Researcher: A phenylalanine sits in a loop of the target, where several of the nanobody's side chains gather around it. The target is a DUF2188 domain-containing protein from Ureaplasma, possibly just one domain.

Target sequence: MATVAKKSTTKTQSTEKAAPKPTYYLSPYGDKGWKIMKRGGVRVTKVFKTKKEALEYSKTLCKNQEAVIFIQRKDGSFQDVKNYRDE

Starting nanobody: QVQLVESGGRLVQTGGSLRLSCAASGDISRLIEFGWFRQAPGKEREFVAAISRRGGSAYYADSVAGRFTISRDNAKNTVALQMNSLKPEDTAIYYCAAVNKGGGGPIEQYWGQGTQVTVSS

A model of the two together, with the target as the first chain:
Amino acid sequence: MATVAKKSTTKTQSTEKAAPKPTYYLSPYGDKGWKIMKRGGVRVTKVFKTKKEALEYSKTLCKNQEAVIFIQRKDGSFQDVKNYRDE
Amino acid sequence: QVQLVESGGRLVQTGGSLRLSCAASGDISRLIEFGWFRQAPGKEREFVAAISRRGGSAYYADSVAGRFTISRDNAKNTVALQMNSLKPEDTAIYYCAAVNKGGGGPIEQYWGQGTQVTVSS
């Protein structure tokens, strides 16, 4: 059994610079679910059973990060964009 | 009042590569996002990739992540989709799309007419 001491904790440096304002997508996931995922990211931020749950979560997420989120329909077309940074 | 024109679709072999291009014209100053969608025979249209109007980071559907790359040439107002490691399941009509944030109104999404990509075994 290999030791998977892996997690690379090389080290060191994390950067604390202000990141650019994030952009998220609320997208279909599987046949019936929904996901929220950050542009440029590779991991799903969170998965939801219903669009209502995803929309509620996105409000808090995007307000806290002053983010923009694109909301997709079931067919992937864009239904709305919400900008939680602007008035 | 935005026109999107795709080009580059054709027949290619499994494992091959293909680059699609989309030119945007008209009232494009308010566009905020570009994307690619596709529709295979007998299936619903699905999202493929999106990129901001400034370019840079992108967002991909899981089925194409790692194989497709969306990019943008800001100077020429074009959007490209580089498709590598093509599979028969990538066979579809590919549509360019753009999103305009209306001035306080609902968003508008514009579509091109599509370009056919066929990936043979």

What does the interface look like?

Modeller: Every structure and binding outcome here comes from computation rather than measurement. Numbering runs sequentially along each chain, with no antibody scheme. That phenylalanine is target F78, met by binder F37, V99, I107 and Q109. Nearby, the binder's CDR1 and CDR2 reach target Y25, R39 and F70. The starting nanobody is our working design until a mutant beats it.

Researcher: What would you expect from A58D with Q109L in the binder?

Modeller: Expect much weaker binding, with no reliable pose. A58 in CDR2 makes a backbone hydrogen bond to target G40, while Q109 in CDR3 rests against F78 and bonds to its backbone. Leucine cannot make that bond, and aspartate adds a charge near G40, but either swap could be responsible.

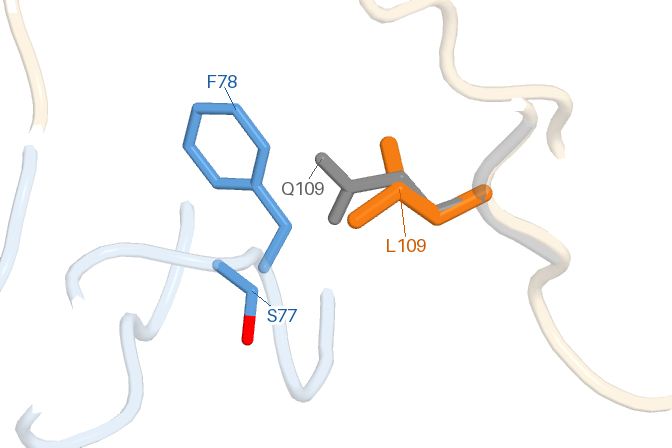
Q109L on the earlier pose near target S77 and F78, with the old side chain gray, the new one orange and target residues blue. Each close-up shows one of several predicted models, with close polar atoms joined by dashes; a bond that most other predictions lack is treated as absent in the text.

Researcher: How would you classify I32V with E33D: enhancing, neutral or detrimental?

Modeller: Strongly detrimental to predicted affinity. Both CDR1 residues lie against target F70, and E33 also hydrogen-bonds to Y25 and forms a salt bridge with R39. Each swap shortens a side chain while keeping its chemistry, so reach may matter, though no dependable pose confirms it.

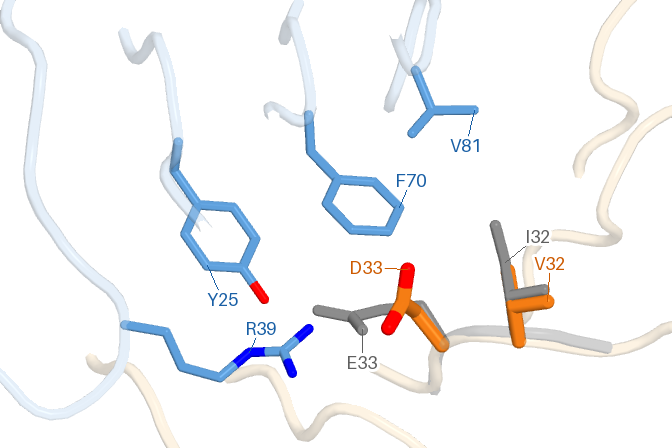
I32V and E33D on the earlier pose, with target Y25, R39, F70 and V81.

Researcher: Would I32A with Y59E make binding worse or better?

Modeller: Much worse, as modelled, and the placement becomes uncertain. Y59 in CDR2 sits against target Y25 and M37 and hydrogen-bonds to S27. Glutamate puts a charge in place of that ring, while alanine probably falls short of F70.

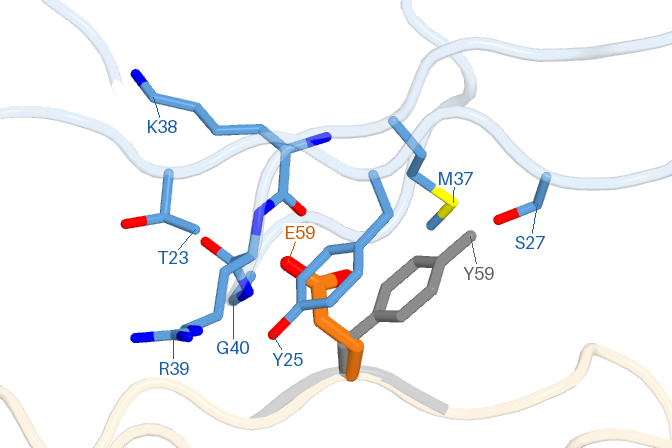
Y59E on the earlier pose, near target Y25, S27 and M37.

Researcher: What do you expect from Y59L with I107V?

Modeller: Far weaker binding, likely, without a convincing pose. Leucine is hydrophobic but lacks tyrosine's flat ring and hydroxyl. I107 in CDR3 lies along target F78, Q79, D80 and V81, and valine offers that stretch less surface. Either loss could matter.

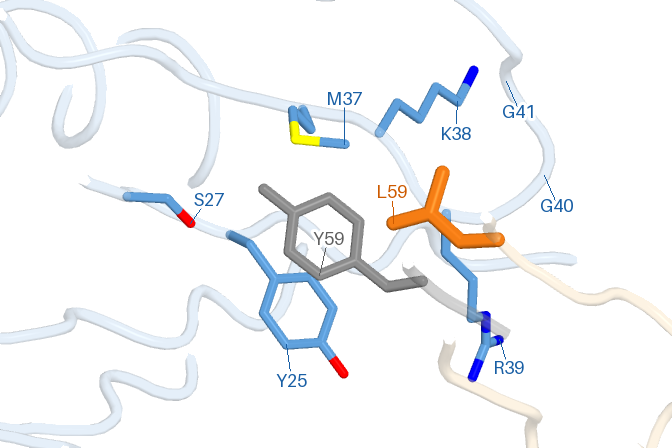
Y59L beside target Y25, S27 and M37.

Researcher: How does E33I with Y59K rate?

Modeller: Highly detrimental in the prediction, which settles on no clear arrangement. Isoleucine cannot reproduce E33's polar bonds to target Y25 and R39. Lysine removes the neighbouring ring and brings positive charge toward a face already carrying K35 and R39.

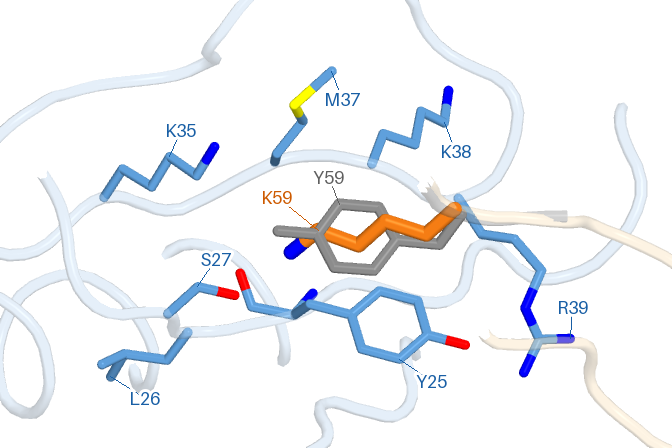
Y59K on the earlier pose, near target Y25, K35, M37 and R39.

Researcher: Is S57K alone worse or better?

Modeller: Predicted to be much worse. S57 in CDR2 touches target R39, and the mutant has no trustworthy pose. A long, positive side chain may be awkward beside that arginine in this version of the loop, but that is only an inference.

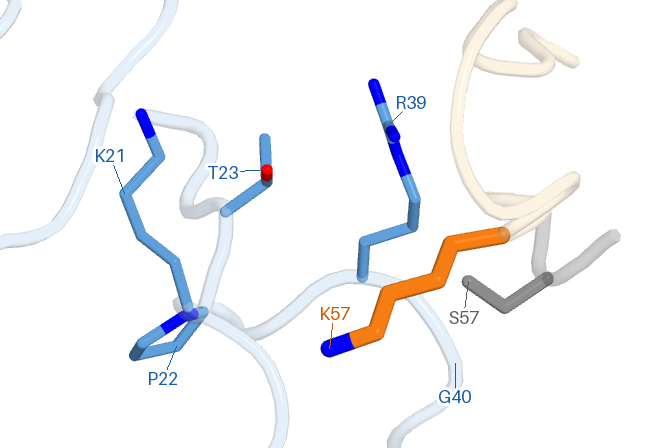
S57K on the earlier pose, near target R39 and G40.

Researcher: What should I expect of A50P with Y59D?

Modeller: Expect a large drop in binding and an unresolved pose. A50 in CDR2 tucks against target Y25. Proline could distort the backbone there, while aspartate strips away the ring that also meets Y25.

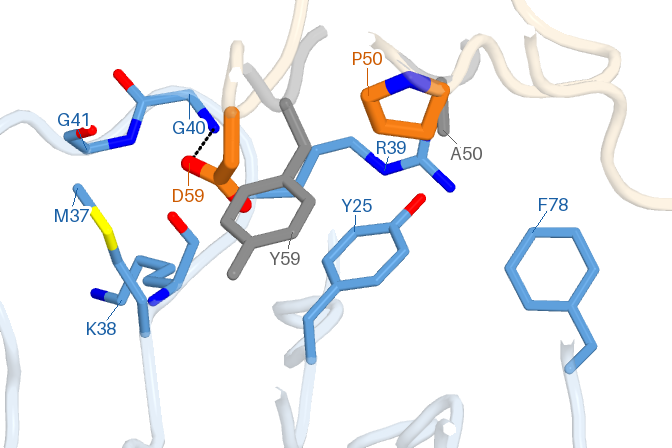
A50P and Y59D near target Y25, M37 and R39.

Researcher: How would you class A50V with Y59R?

Modeller: Severely detrimental to modelled binding, with no firm placement. Valine adds branching beside target Y25. Arginine can stack on a ring, but it also brings positive charge near R39. The effects cannot be separated.

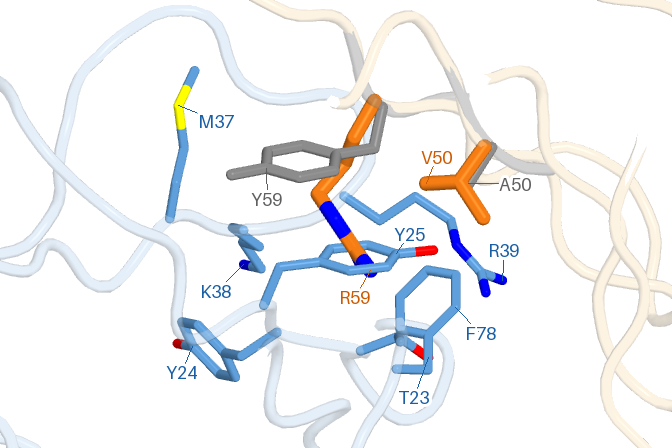
A50V and Y59R on the earlier pose, near target Y25, M37 and R39.

Researcher: Would Y59N with V99T help or hurt?

Modeller: Hurt, by prediction, though less severely than the earlier mutants. The pose is still doubtful. Asparagine can hydrogen-bond but covers little of target Y25 and M37. Threonine keeps the shape of V99 in CDR3 while presenting a hydroxyl to the nonpolar F78 ring.

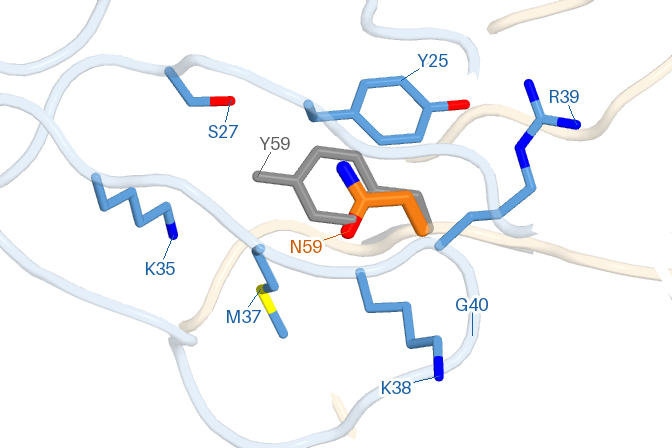
Y59N beside target Y25, S27 and M37.

Researcher: And your expectation for I32L?

Modeller: Expect roughly unchanged binding. Leucine contacts target V81 instead of F70, while binder K101 and I107 lose their contacts with V81. That looks like packing redistributed without a net gain, so the working design keeps I32.

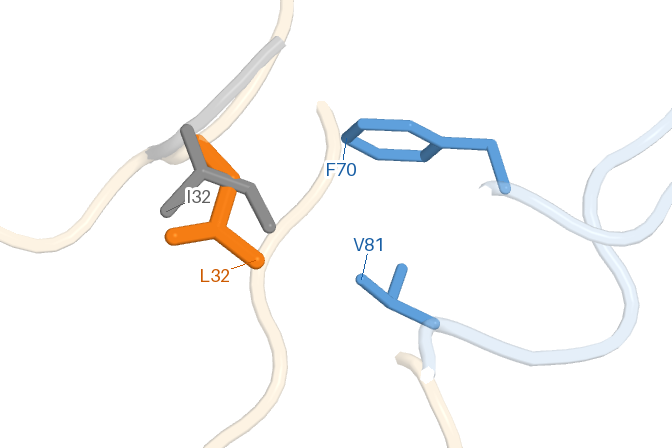
I32L with target F70 and V81.

Researcher: Where would you class A50L?

Modeller: Detrimental to computed affinity, and the pose is unreliable. This swap isolates position 50, where alanine already reaches target Y25. Leucine probably crowds that space.

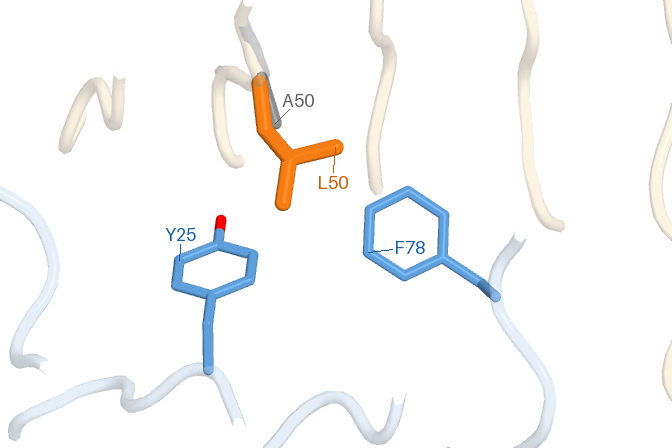
A50L on the earlier pose, near target Y25 and F78.

Researcher: Does E108Y make things worse or better?

Modeller: Far worse in the model, with no credible pose. E108 in CDR3 has no steady target contact, so the contacts do not explain this. It might influence the shape of its own loop.

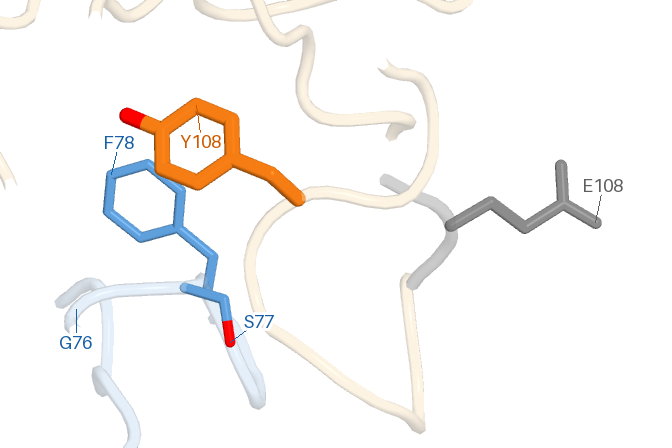
E108Y on the earlier pose, near target G76, S77 and F78.

Researcher: What would A58R with V99W do?

Modeller: Expect much weaker binding and an uncertain placement. Tryptophan may be too large where V99 meets target F78, and arginine adds bulk and charge at the backbone link to G40. Neither can be singled out.

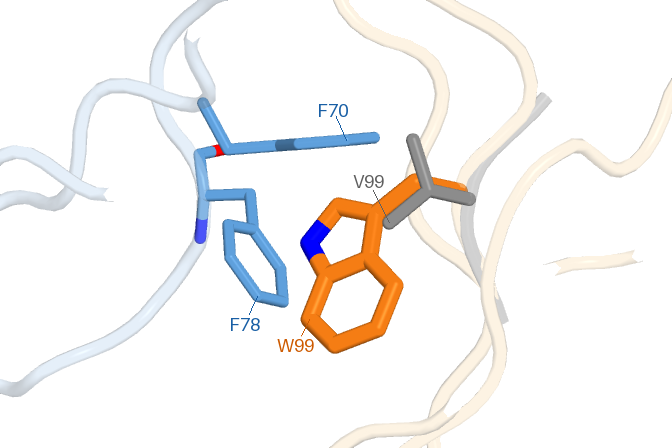
V99W on the earlier pose, near target F70 and F78.

Researcher: Is S52G enhancing, neutral or detrimental?

Modeller: Enhancing, according to the prediction, so it enters the working design. This CDR2 position only grazes target R39, before and after, which leaves the gain unexplained by contacts. Glycine may let the loop settle more comfortably.

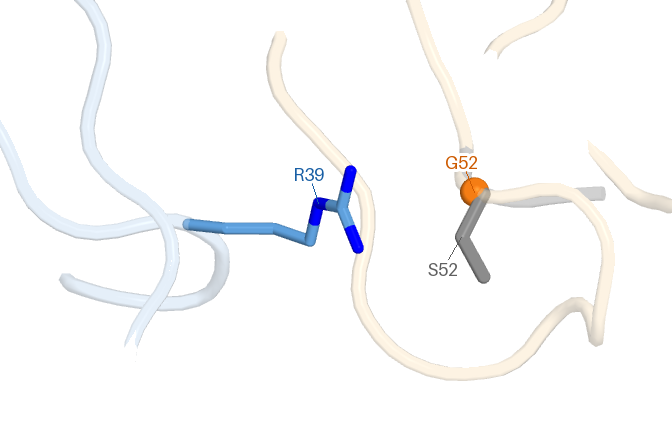
S52G beside target R39.

Researcher: On that design, is S57K with G102Q worse or better?

Modeller: Predicted to be better, and both swaps carry forward. S57 here just brushes target R39 and G40, whereas lysine lies against both, plausibly through its long hydrocarbon stem. Position 102 in CDR3 has no steady contact either way, but its neighbour K101 gains a hydrogen bond to the backbone of target V81. Since S57K alone fared badly on the starting design, charge repulsion cannot be a general rule here. S52G, G102Q or both may make the difference.

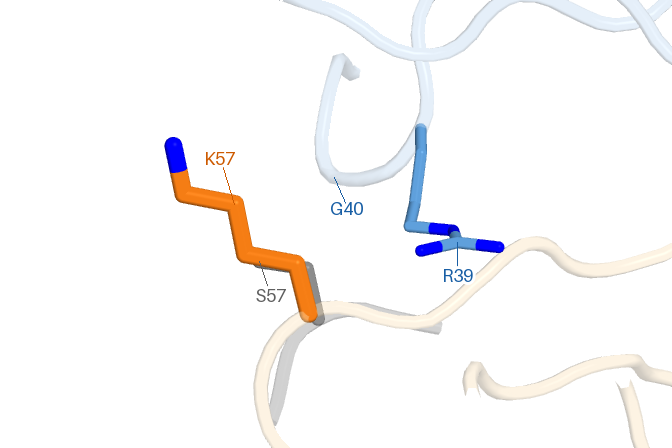
S57K beside target R39 and G40.

Researcher: What do you expect if Q109S is added?

Modeller: Expect stronger binding, and it joins the working design. Serine gives up glutamine's hydrogen bond to the target F78 backbone and only skims that residue. Binder A50 also loses contact with Y25. Those losses do not explain a gain, though a smaller side chain might ease the fit. Evidently that hydrogen bond is dispensable in this design.

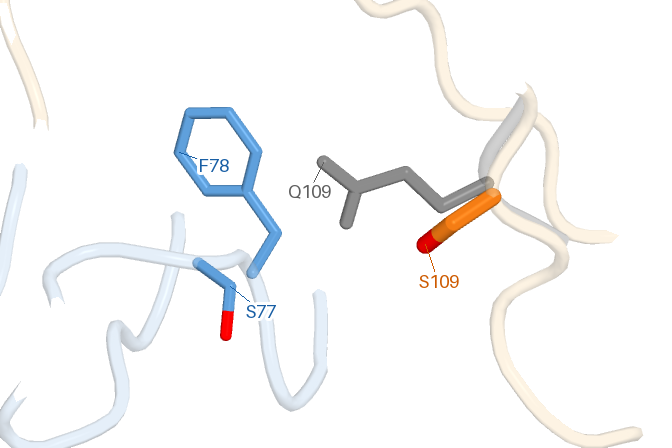
Q109S beside target S77 and F78.

Researcher: How would you classify I107A?

Modeller: Strongly detrimental to predicted binding, leaving no dependable pose. In the working design I107 spans target F78, Q79 and D80. Alanine removes most of that nonpolar surface, and as a lone swap it suggests that bulk here matters.

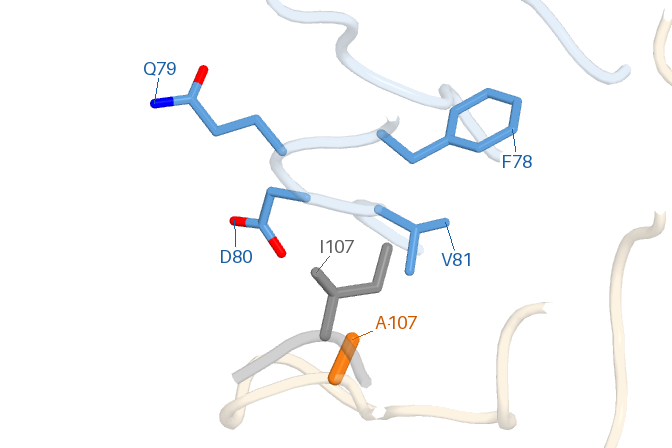
I107A on the earlier pose, near target F78, Q79, D80 and V81.

Researcher: Would I51T with Y59L be worse or better?

Modeller: Much worse, the prediction says, with the placement in doubt. I51 in CDR2 makes only glancing contact with target R39, though threonine could disturb the nanobody's own packing. Leucine again forfeits Y59's ring against Y25 and M37 and its bond to S27.

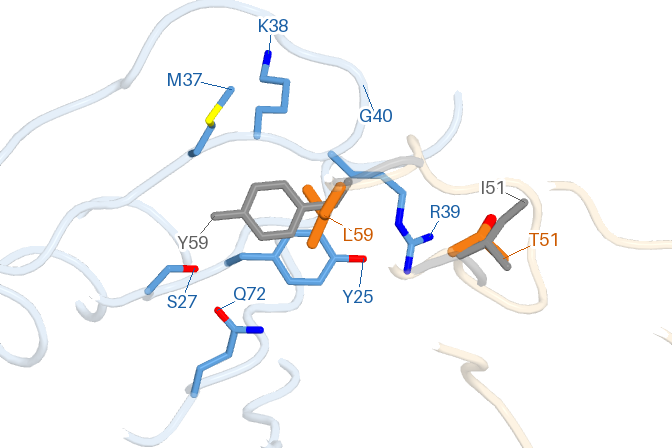
I51T and Y59L on the earlier pose, near target Y25, S27, M37 and R39.

Researcher: Which design comes out best overall?

Modeller: The one carrying S52G, S57K, G102Q and Q109S. Its modelled interface is confident, and its predicted binding is far better than the start's.

Final nanobody: QVQLVESGGRLVQTGGSLRLSCAASGDISRLIEFGWFRQAPGKEREFVAAIGRRGGKAYYADSVAGRFTISRDNAKNTVALQMNSLKPEDTAIYYCAAVNKQGGGPIESYWGQGTQVTVSS

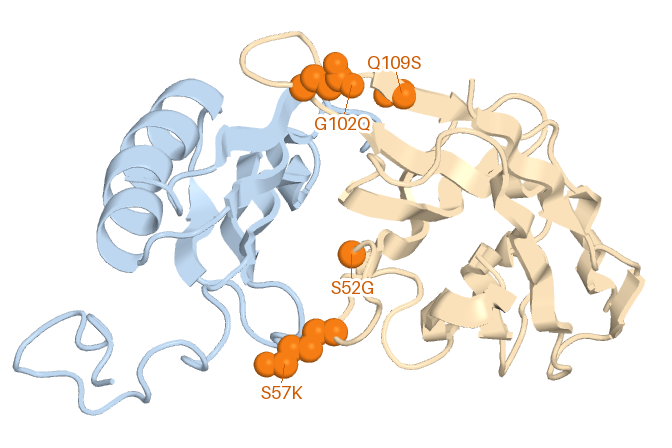
The whole final complex, with the target pale blue, the binder pale orange and side chains that differ from the start as orange spheres.

Researcher: So what does this target want from a binder?

Modeller: The predictions favor nonpolar cover for target F78 and its surroundings: a substantial side chain at binder I107, a compact one at V99, and isoleucine or leucine at 32 near F70 and V81. Framework F37 and F47 rest on the loop around target G76, and F47 bonds backbone to backbone with D75.

They also favor keeping binder E33, which bonds to target Y25 and R39, and Y59, whose ring meets Y25 and M37 and whose hydroxyl suits S27. Every mutant replacing either fares worse, although each carries a second swap. The final model also has salt bridges from binder D62 to target K35 and from binder K101 to target D80, plus the backbone bond between binder A58 and target G40.

Small residues are favored at binder positions 50, 52 and 109, and lysine at 57 only in the company of G52 and Q102. The predictions argue against enlarging A50, trimming I107, or assuming that a residue without steady contacts, such as E108, is free to change.